A serine at the start of a helix, with a histidine on the loop just before it, marks this site on a carrier domain-containing protein from Actinomycetes. Domains of this family typically carry biosynthetic intermediates on an arm attached to such a serine. The binder is a helical miniprotein of 84 residues. All structures and outcomes here are computed predictions, and none has been measured.

The target sequence is: MEDQVRAAWAEVLGHDDFDDDTPFVEAGGHSLKATQVLMRLRRQLGVRLPNRLFFDHPTVRELAVAVERVAATSPRL

The starting binder is: SEEIIEAVKEVIKKMIEHVGPALSAQLKSTLNEIEQNPDVLDSDEMIRAFLEFLKEALRYQGDSPALQALIQELQSIIDRVDAQ

Predicted complex (target, then binder):
């Protein structure tokens, strides 16, 4: 899951100059880019991902754990 | 539509004045990107998803009357998008 989240961040941010513990805002993110990351992950995984996941888990590592939990318990889109 | 995008930008400008400094800075960056490239909001799905994200961001700021009014303004724009 971390590799998929990291790839979505790199695609949306346009660079990969961050690690898995870098907060999204520190990597150059903002609210519109956060929305784009969530939309990419929703499409790639075929699951509903609530917006609160990004607010509670603002790093690749934290978000990957949260996304994996939601994907394991949610119907496919 | 161009009218929807203008409404979104106007609500963001209001939000900047009512939220904490971290979210305010992020919203200024967001507004700048929309102004320089309006095509980032080129689909109803993207607009709806972004407005829902902003509503959630406001809920994390608190529950003052000003913040609730902004949440309702965002919802009003979502309703306009859904009515198209």
């Amino acid at each position: 899951m971390e590799d998929q989240v990291r790839a979505a961040w790199a695609e949306v941010l346009g660079h990969d100059d961050f690690d898995d513990d870098t907060p999204f805002v520190e990597a150059g993110g903002h609210s519109l880019k956060a929305t784009q990351v969530l939309m990419r992950l929703r499409r790639q995984l075929g699951v509903r991902l609530p917006n609160r996941l990004f607010f509670d888990h603002p790093t690749v590592r934290e978000l990957a754990v949260a996304v994996e939990r939601v994907a394991a318990t949610s119907p496919r889109l | 539509s161009e009218e929807i995008i203008e409404a979104v930008k106007e609500v963001i400008k209001k939000m900047i004045e009512h939220v904490g400094p971290a979210l305010s800075a992020q919203l200024k960056s967001t507004l700048n990107e929309i102004e320089q490239n309006p095509d980032v909001l080129d689909s109803d799905e993207m607009i709806r998803a972004f407005l829902e994200f902003l509503k959630e961001a406001l809920r994390y700021q608190g529950d003052s009357p000003a913040l609730q009014a902004l949440i309702q303004e965002l919802q009003s724009i979502i309703d306009r998008v859904d009515a198209q």

The binder's second helix lies against the target's Val25 and His30, while its third crosses a surface that includes Leu32, Met39 and Phe55. Each design is made from the best so far, called the incumbent, and compared with it.

We begin with F53N. The binder's Phe53, on the third helix, rests against the target's Ser31, Ala34, Leu38, Asn51 and Phe55. Relative to the incumbent, this mutation is predicted to make a far poorer binder. Asn53 only grazes the target, and the binder's Phe50 loses contact with the target's Thr35. A small amide probably cannot fill the largely nonpolar space the ring occupies.

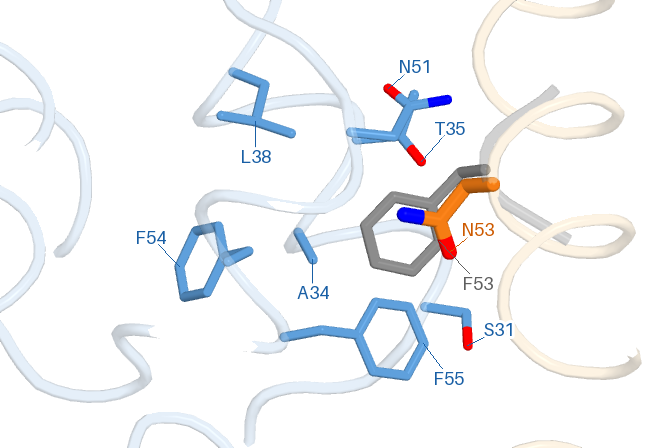
F53N near the target's Ala34, Leu38, Asn51 and Phe55, with the old side chain gray, the new one orange and target residues blue. Throughout, dashed lines are the polar contacts of just the one model drawn; the text follows the consensus of the predictions, so the two can differ.

On the second helix, S29G replaces a serine that leans on the target's His30. Predicted binding worsens. Gly29 scarcely reaches the histidine, although the binder's Gln26 now meets it. Glycine offers no side chain and tends to loosen helices, and either effect could contribute.

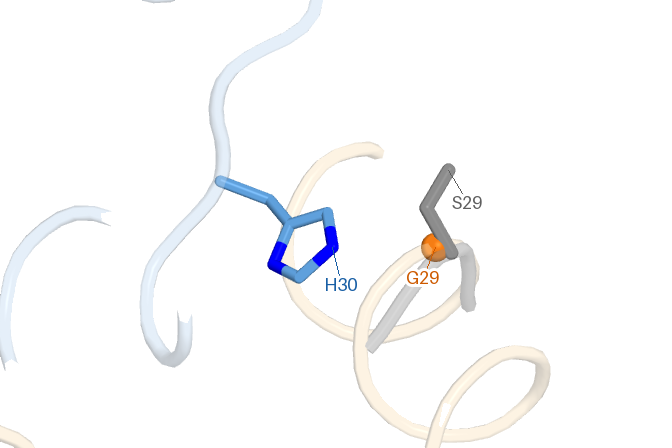
S29G beside the target's His30.

E45D shortens a third-helix glutamate that lies against the target's Met39 and forms a salt bridge with its Arg43. Should the binder carry this mutation, its affinity is expected to hold about steady. Asp45 loses the bridge and only brushes Met39, which suggests that these contacts add little. The starting binder remains the incumbent.

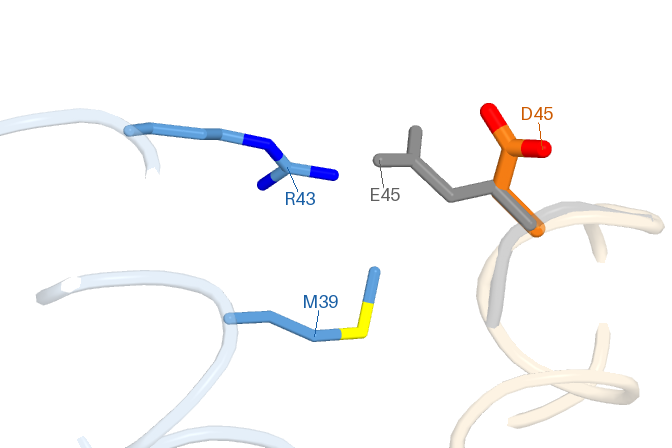
E45D with the target's Met39 and Arg43.

T30Y changes the binder's Thr30, which hydrogen-bonds from the second helix to the target's His30. The result is a much poorer predicted binder than the incumbent. No reliable docked arrangement emerges, so new contacts cannot be described. The ring may be too large to fit where this helix approaches the target's loop.

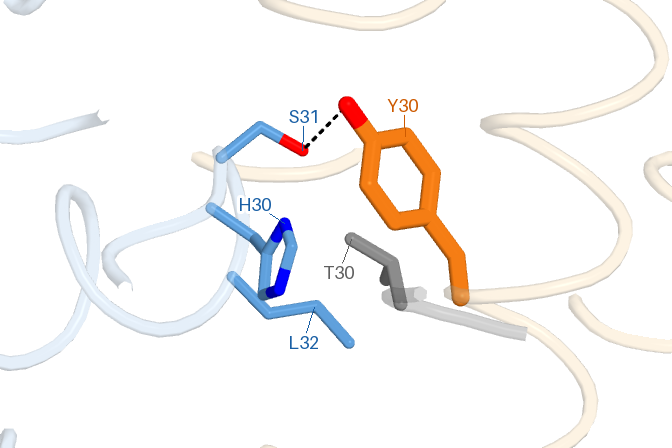
T30Y near the target's His30, Ser31 and Leu32.

S29D puts an acid in place of the binder's Ser29, which touches the target's His30. Modelled binding improves, and this design becomes the incumbent. Asp29 rests on the same histidine, so the contacts alone do not explain the gain. A carboxylate may suit a neighbouring imidazole, which can carry positive charge.

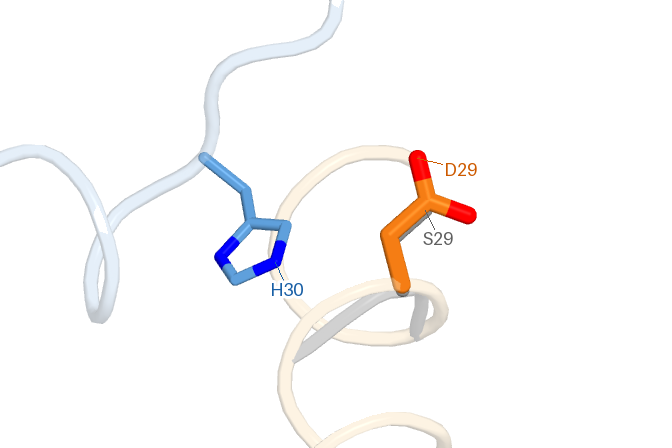
S29D against the target's His30.

With Asp29 in place, T30K exchanges the binder's threonine, still hydrogen-bonded to the target's His30, for lysine. With this mutation, affinity is expected to fall sharply. The complex again has no dependable pose. Lysine and tyrosine differ in chemistry but are both much larger than threonine, which points to a lack of room.

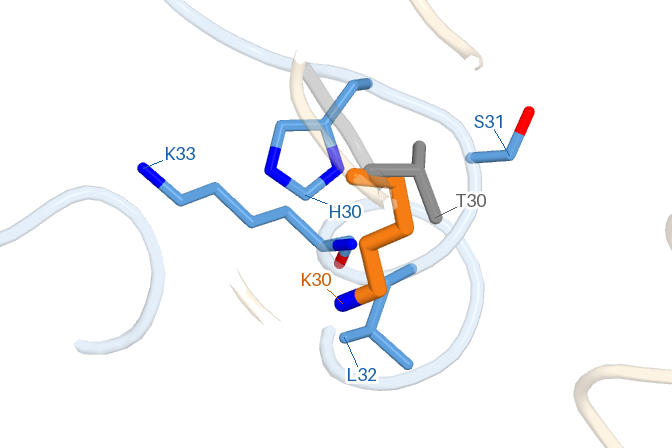
T30K laid onto the earlier design's pose, near the target's His30, Ser31, Leu32 and Lys33.

F53I substitutes a branched hydrocarbon for the binder's ring that touches the target's Ser31, Ala34, Leu38, Asn51 and Phe55. Compared with the incumbent, this makes a poorer binder in the prediction. Ile53 keeps Ser31, Asn51 and Phe55 and adds Thr35, but misses Ala34 and Leu38. The loss is milder than with asparagine, suggesting that nonpolar character helps but that the ring's reach matters too.

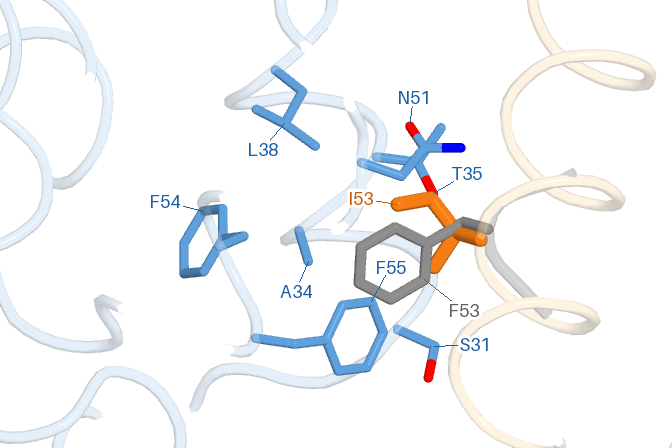
F53I among the target's Ser31, Ala34, Thr35, Leu38, Asn51 and Phe55.

The next design combines F50M and E56R on the third helix. The binder's Phe50 covers the target's Ser31, Leu32 and Thr35, and its Glu56 lies against Asn51 and Phe55. Computed binding worsens greatly, and no trustworthy pose is found. Losing the ring could weaken packing, and the new arginine could be repelled by the target's Arg52, but the two effects cannot be separated.

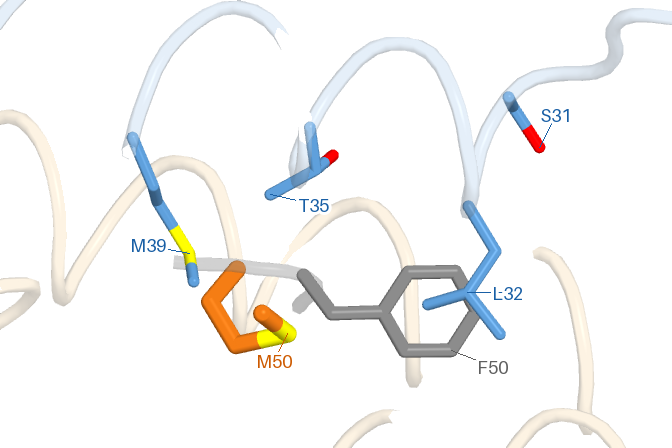
F50M near the target's Ser31, Leu32, Thr35 and Met39.

E56Y changes only the binder's Glu56, the neighbour of the target's Asn51 and Phe55. Should the binder carry it, predicted affinity drops steeply. Tyr56 keeps those contacts and adds the target's Arg52, while the binder's Glu33 regains a hydrogen bond to the target's His30 that the incumbent lacks. The added contacts do not account for the loss. One possibility is that a negative charge near Arg52 is worth more than extra surface.

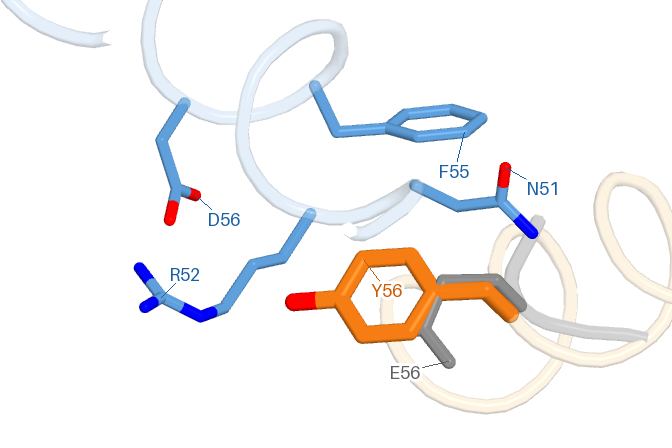
E56Y with the target's Asn51, Arg52, Phe55 and Asp56.

E33D shortens the binder's Glu33, a second-helix residue resting on the target's His30. The mutation makes a roughly equivalent predicted binder, and it is not carried forward. Asp33 both touches and hydrogen-bonds to the histidine, and the binder's Thr30 now presses against it too. Either length of acid appears to serve.

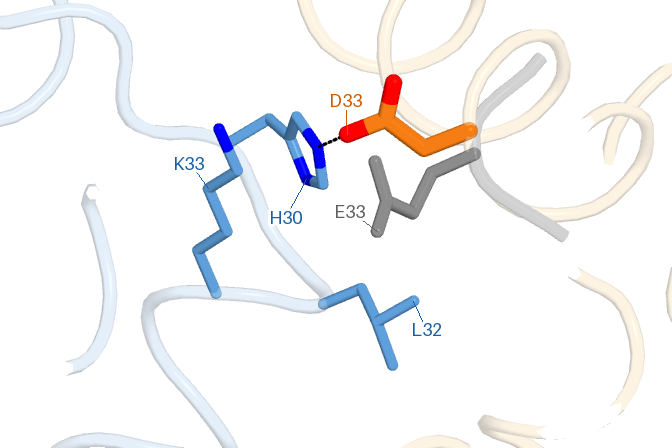
E33D near the target's His30, Leu32 and Lys33.

E56H places an imidazole where the binder's glutamate meets the target's Asn51 and Phe55. Binding is predicted to worsen markedly. Like tyrosine, the histidine touches Asn51, Arg52 and Phe55, and the bond from the binder's Glu33 to the target's His30 returns. Both rings remove the negative charge and add bulk, so either could be the cause.

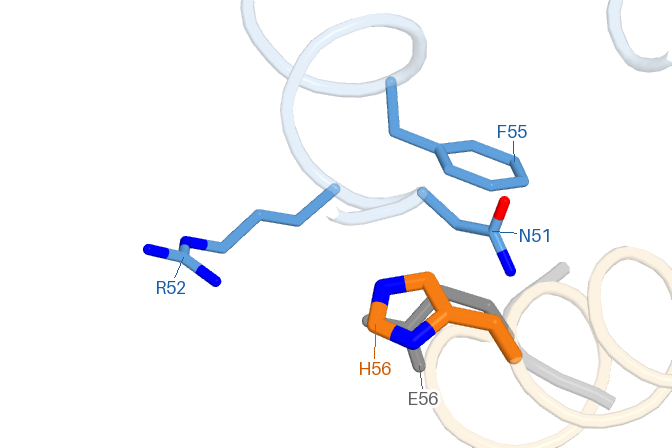
E56H with the target's Asn51, Arg52 and Phe55.

T30S removes a methyl group from the binder's threonine while keeping a hydroxyl, the group suited to its hydrogen bond with the target's His30. With this mutation, affinity is expected to rise, and the design becomes the incumbent. Ser30 keeps that bond and adds one to the backbone of the target's Leu32. The binder's Glu33 also bonds to His30, and the backbone of its Glu52 to the target's Asn51. The smaller side chain probably lets the helix settle closer to the target.

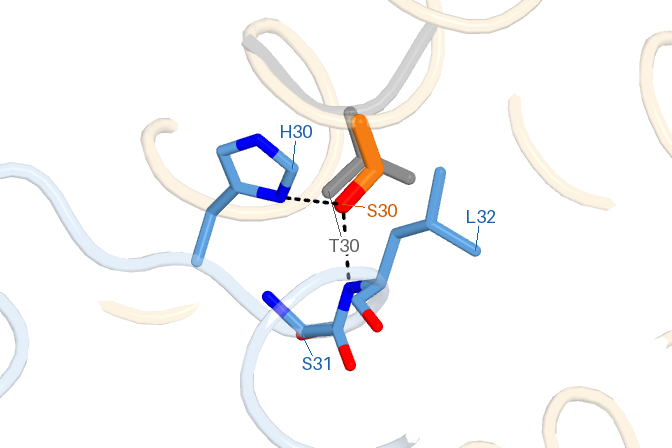
T30S with the target's His30, Ser31 and Leu32.

E33R reverses the charge of the binder's Glu33, which now hydrogen-bonds to the target's His30 and touches its Leu32. Relative to the incumbent, this makes a far poorer binder in the model. Arg33 keeps only the leucine contact. Since glutamate and aspartate fare alike, the position seems to favor an acid, plausibly because the target's His30 and Lys33 lie close by.

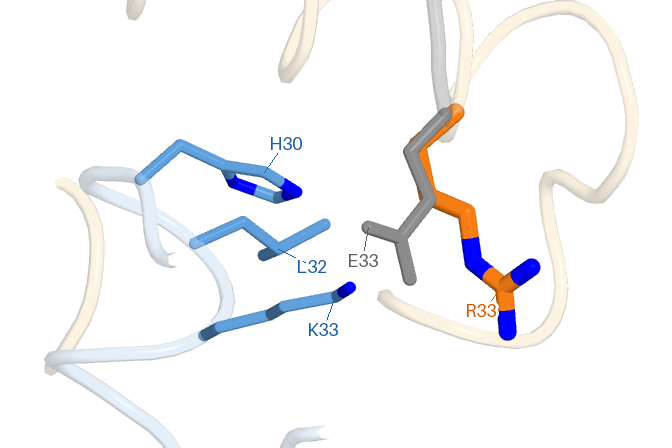
E33R near the target's His30, Leu32 and Lys33.

L54Q and Y60S arrive together on the third helix. The binder's Leu54 only skims the target's Ser31, while its Tyr60 lies against Arg52 and Phe55 and hydrogen-bonds to the target's Asp56. Predicted binding worsens greatly. Gln54 and the binder's Ser30 gain hydrogen bonds to Ser31, but Ser60 retains only Phe55, and the binder's Glu52 and Glu56 lose their contacts with the target's Asn51. Shortening residue 60 may loosen this end of the interface, or glutamine may disturb the binder's own packing.

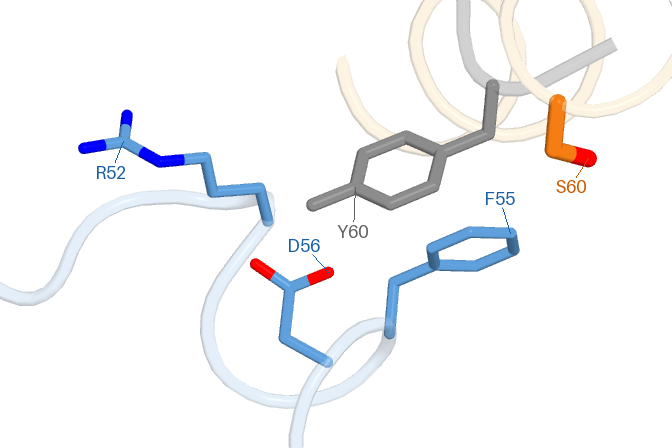
Y60S with the target's Arg52, Phe55 and Asp56.

S30H replaces the binder's serine that bonds to the target's His30 side chain and Leu32 backbone. Should the binder carry this mutation, its computed affinity falls a long way. No convincing pose results. Histidine can form hydrogen bonds, but like tyrosine and lysine it is probably too big for the space.

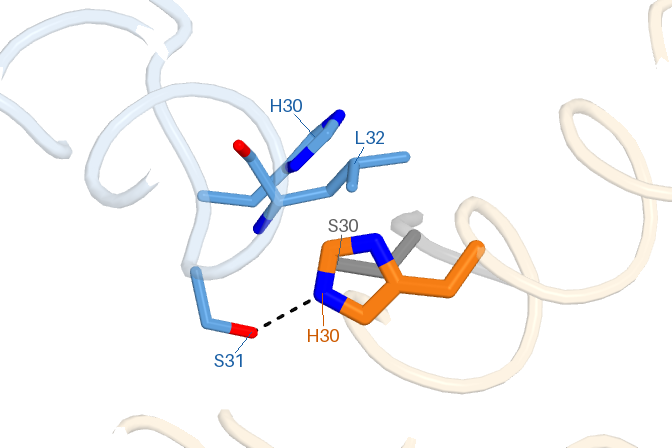
S30H near the target's His30, Ser31 and Leu32.

Another design pairs E56D with Y60R. The binder's Glu56 touches the target's Asn51 and Phe55, and its Tyr60 touches Arg52 and Phe55 while bonding to the target's Asp56. Together the mutations make a better predicted binder, which becomes the incumbent. The binder's new Asp56 keeps its packing and hydrogen-bonds to Asn51. Arg60 lies against Phe55 and forms a salt bridge with the target's Asp56. Elsewhere, the binder's Gln26 gains a bond to the target's Ser31 backbone, while the bond from Glu52 to Asn51 is lost. Both new side chains seem well matched to their partners, but neither can be credited alone.

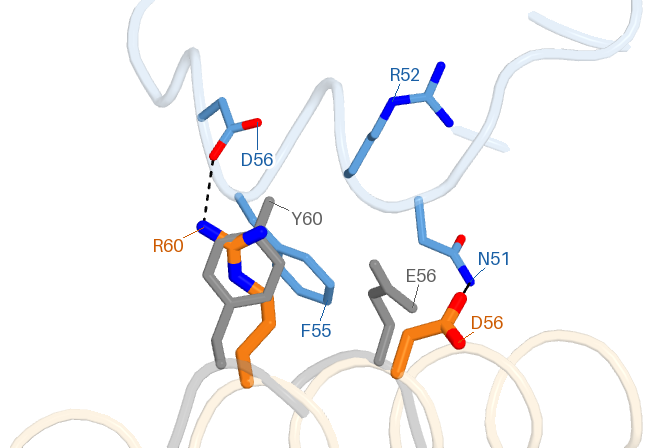
E56D and Y60R with the target's Asn51, Arg52, Phe55 and Asp56.

S30D alters the binder's Ser30, which now bonds to the target's His30 and to the backbone of Ser31 and Leu32. Modelled binding worsens. Asp30 keeps all these bonds, adds one to the Ser31 side chain, and presses against Ser31 and Leu32. The richer contacts do not explain the decline, though enclosing a larger, charged group may cost more than its bonds repay.

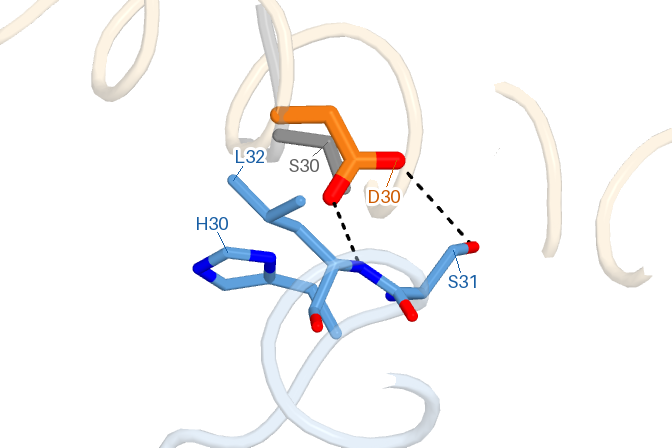
S30D with the target's His30, Ser31 and Leu32.

L23H is combined with F50M. The binder's Leu23, on the second helix, lightly touches the target's Ser31, and its Phe50 covers Ser31, Leu32 and Thr35. With both mutations, affinity is expected to fall sharply. His23 remains marginal, Met50 keeps only Leu32, and the binder's Gln26 loses its bonds to Ser31. Both designs containing F50M fare badly, suggesting that the broad ring matters, although each includes a second mutation.

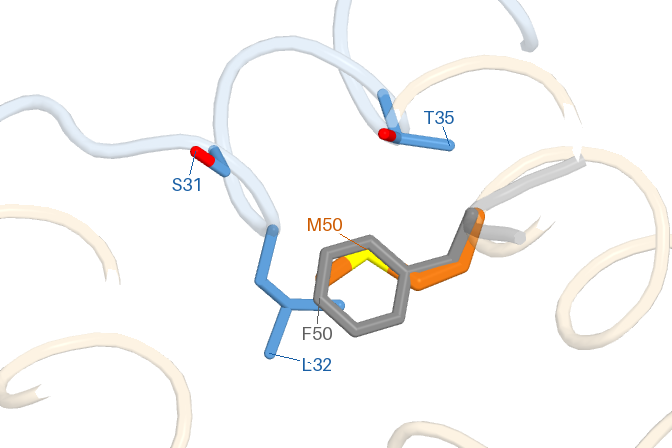
F50M with the target's Ser31, Leu32 and Thr35.

S30F and F53M change both contacting helices. The binder's Ser30 bonds to the target's His30 and the backbone just beyond it, and its Phe53 meets Ser31, Ala34, Leu38, Asn51 and Phe55. Against the incumbent, the pair makes a far poorer predicted binder, with no reliable pose. Crowding at position 30 and loss of the ring at 53 would each fit the earlier designs, but their shares are unknown.

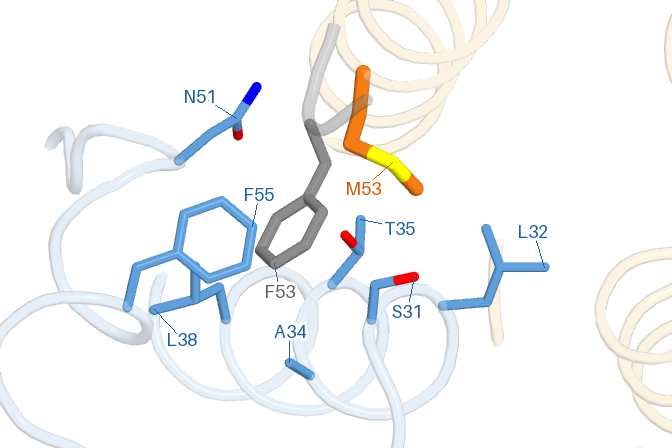
F53M near the target's Ser31, Ala34, Leu38, Asn51 and Phe55.

The best design overall carries S29D, T30S, E56D and Y60R. It is predicted to bind far better than the starting binder, and its interface is modelled with confidence.

Its sequence is: SEEIIEAVKEVIKKMIEHVGPALSAQLKDSLNEIEQNPDVLDSDEMIRAFLEFLKDALRRQGDSPALQALIQELQSIIDRVDAQ

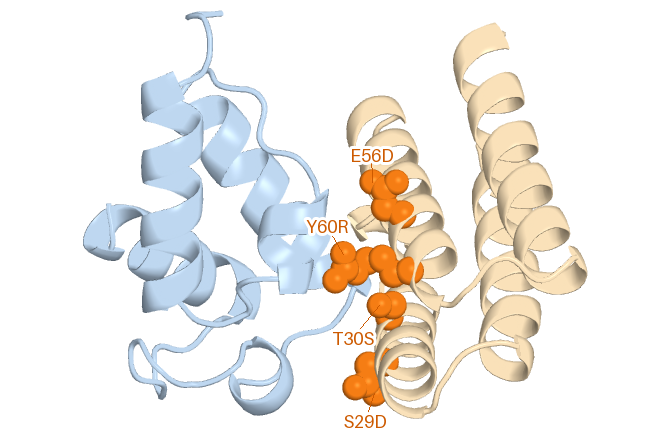
The final complex, with the target pale blue, the binder pale orange and the side chains that differ from the start as orange spheres.

Against this target, the predictions favor an aromatic center flanked by closely fitted polar groups. The binder's Phe53 reaches the target's Ala34, Leu38 and Phe55, and neither asparagine nor isoleucine replaces it well. Phe50, over the target's Leu32 and Thr35, also seems worth keeping, though that evidence comes only from paired mutations.

Around the target's His30, the predictions favor aspartate at binder position 29, either acid at 33, and serine at 30, whose small hydroxyl group bonds to both the histidine and the nearby backbone. Large side chains at 30 are the clearest thing to avoid, and even aspartate there is a step back. Glycine at 29 and arginine at 33 are also disfavored.

Near the target's Phe55, the favored pair is aspartate at binder position 56, facing Asn51, and arginine at 60, facing the target's Asp56. Tyrosine and histidine at binder position 56 are to be avoided, while the salt bridge from position 45 to the target's Arg43 appears dispensable. Across the site, the predictions reward a suitable size and charge more consistently than added contacts.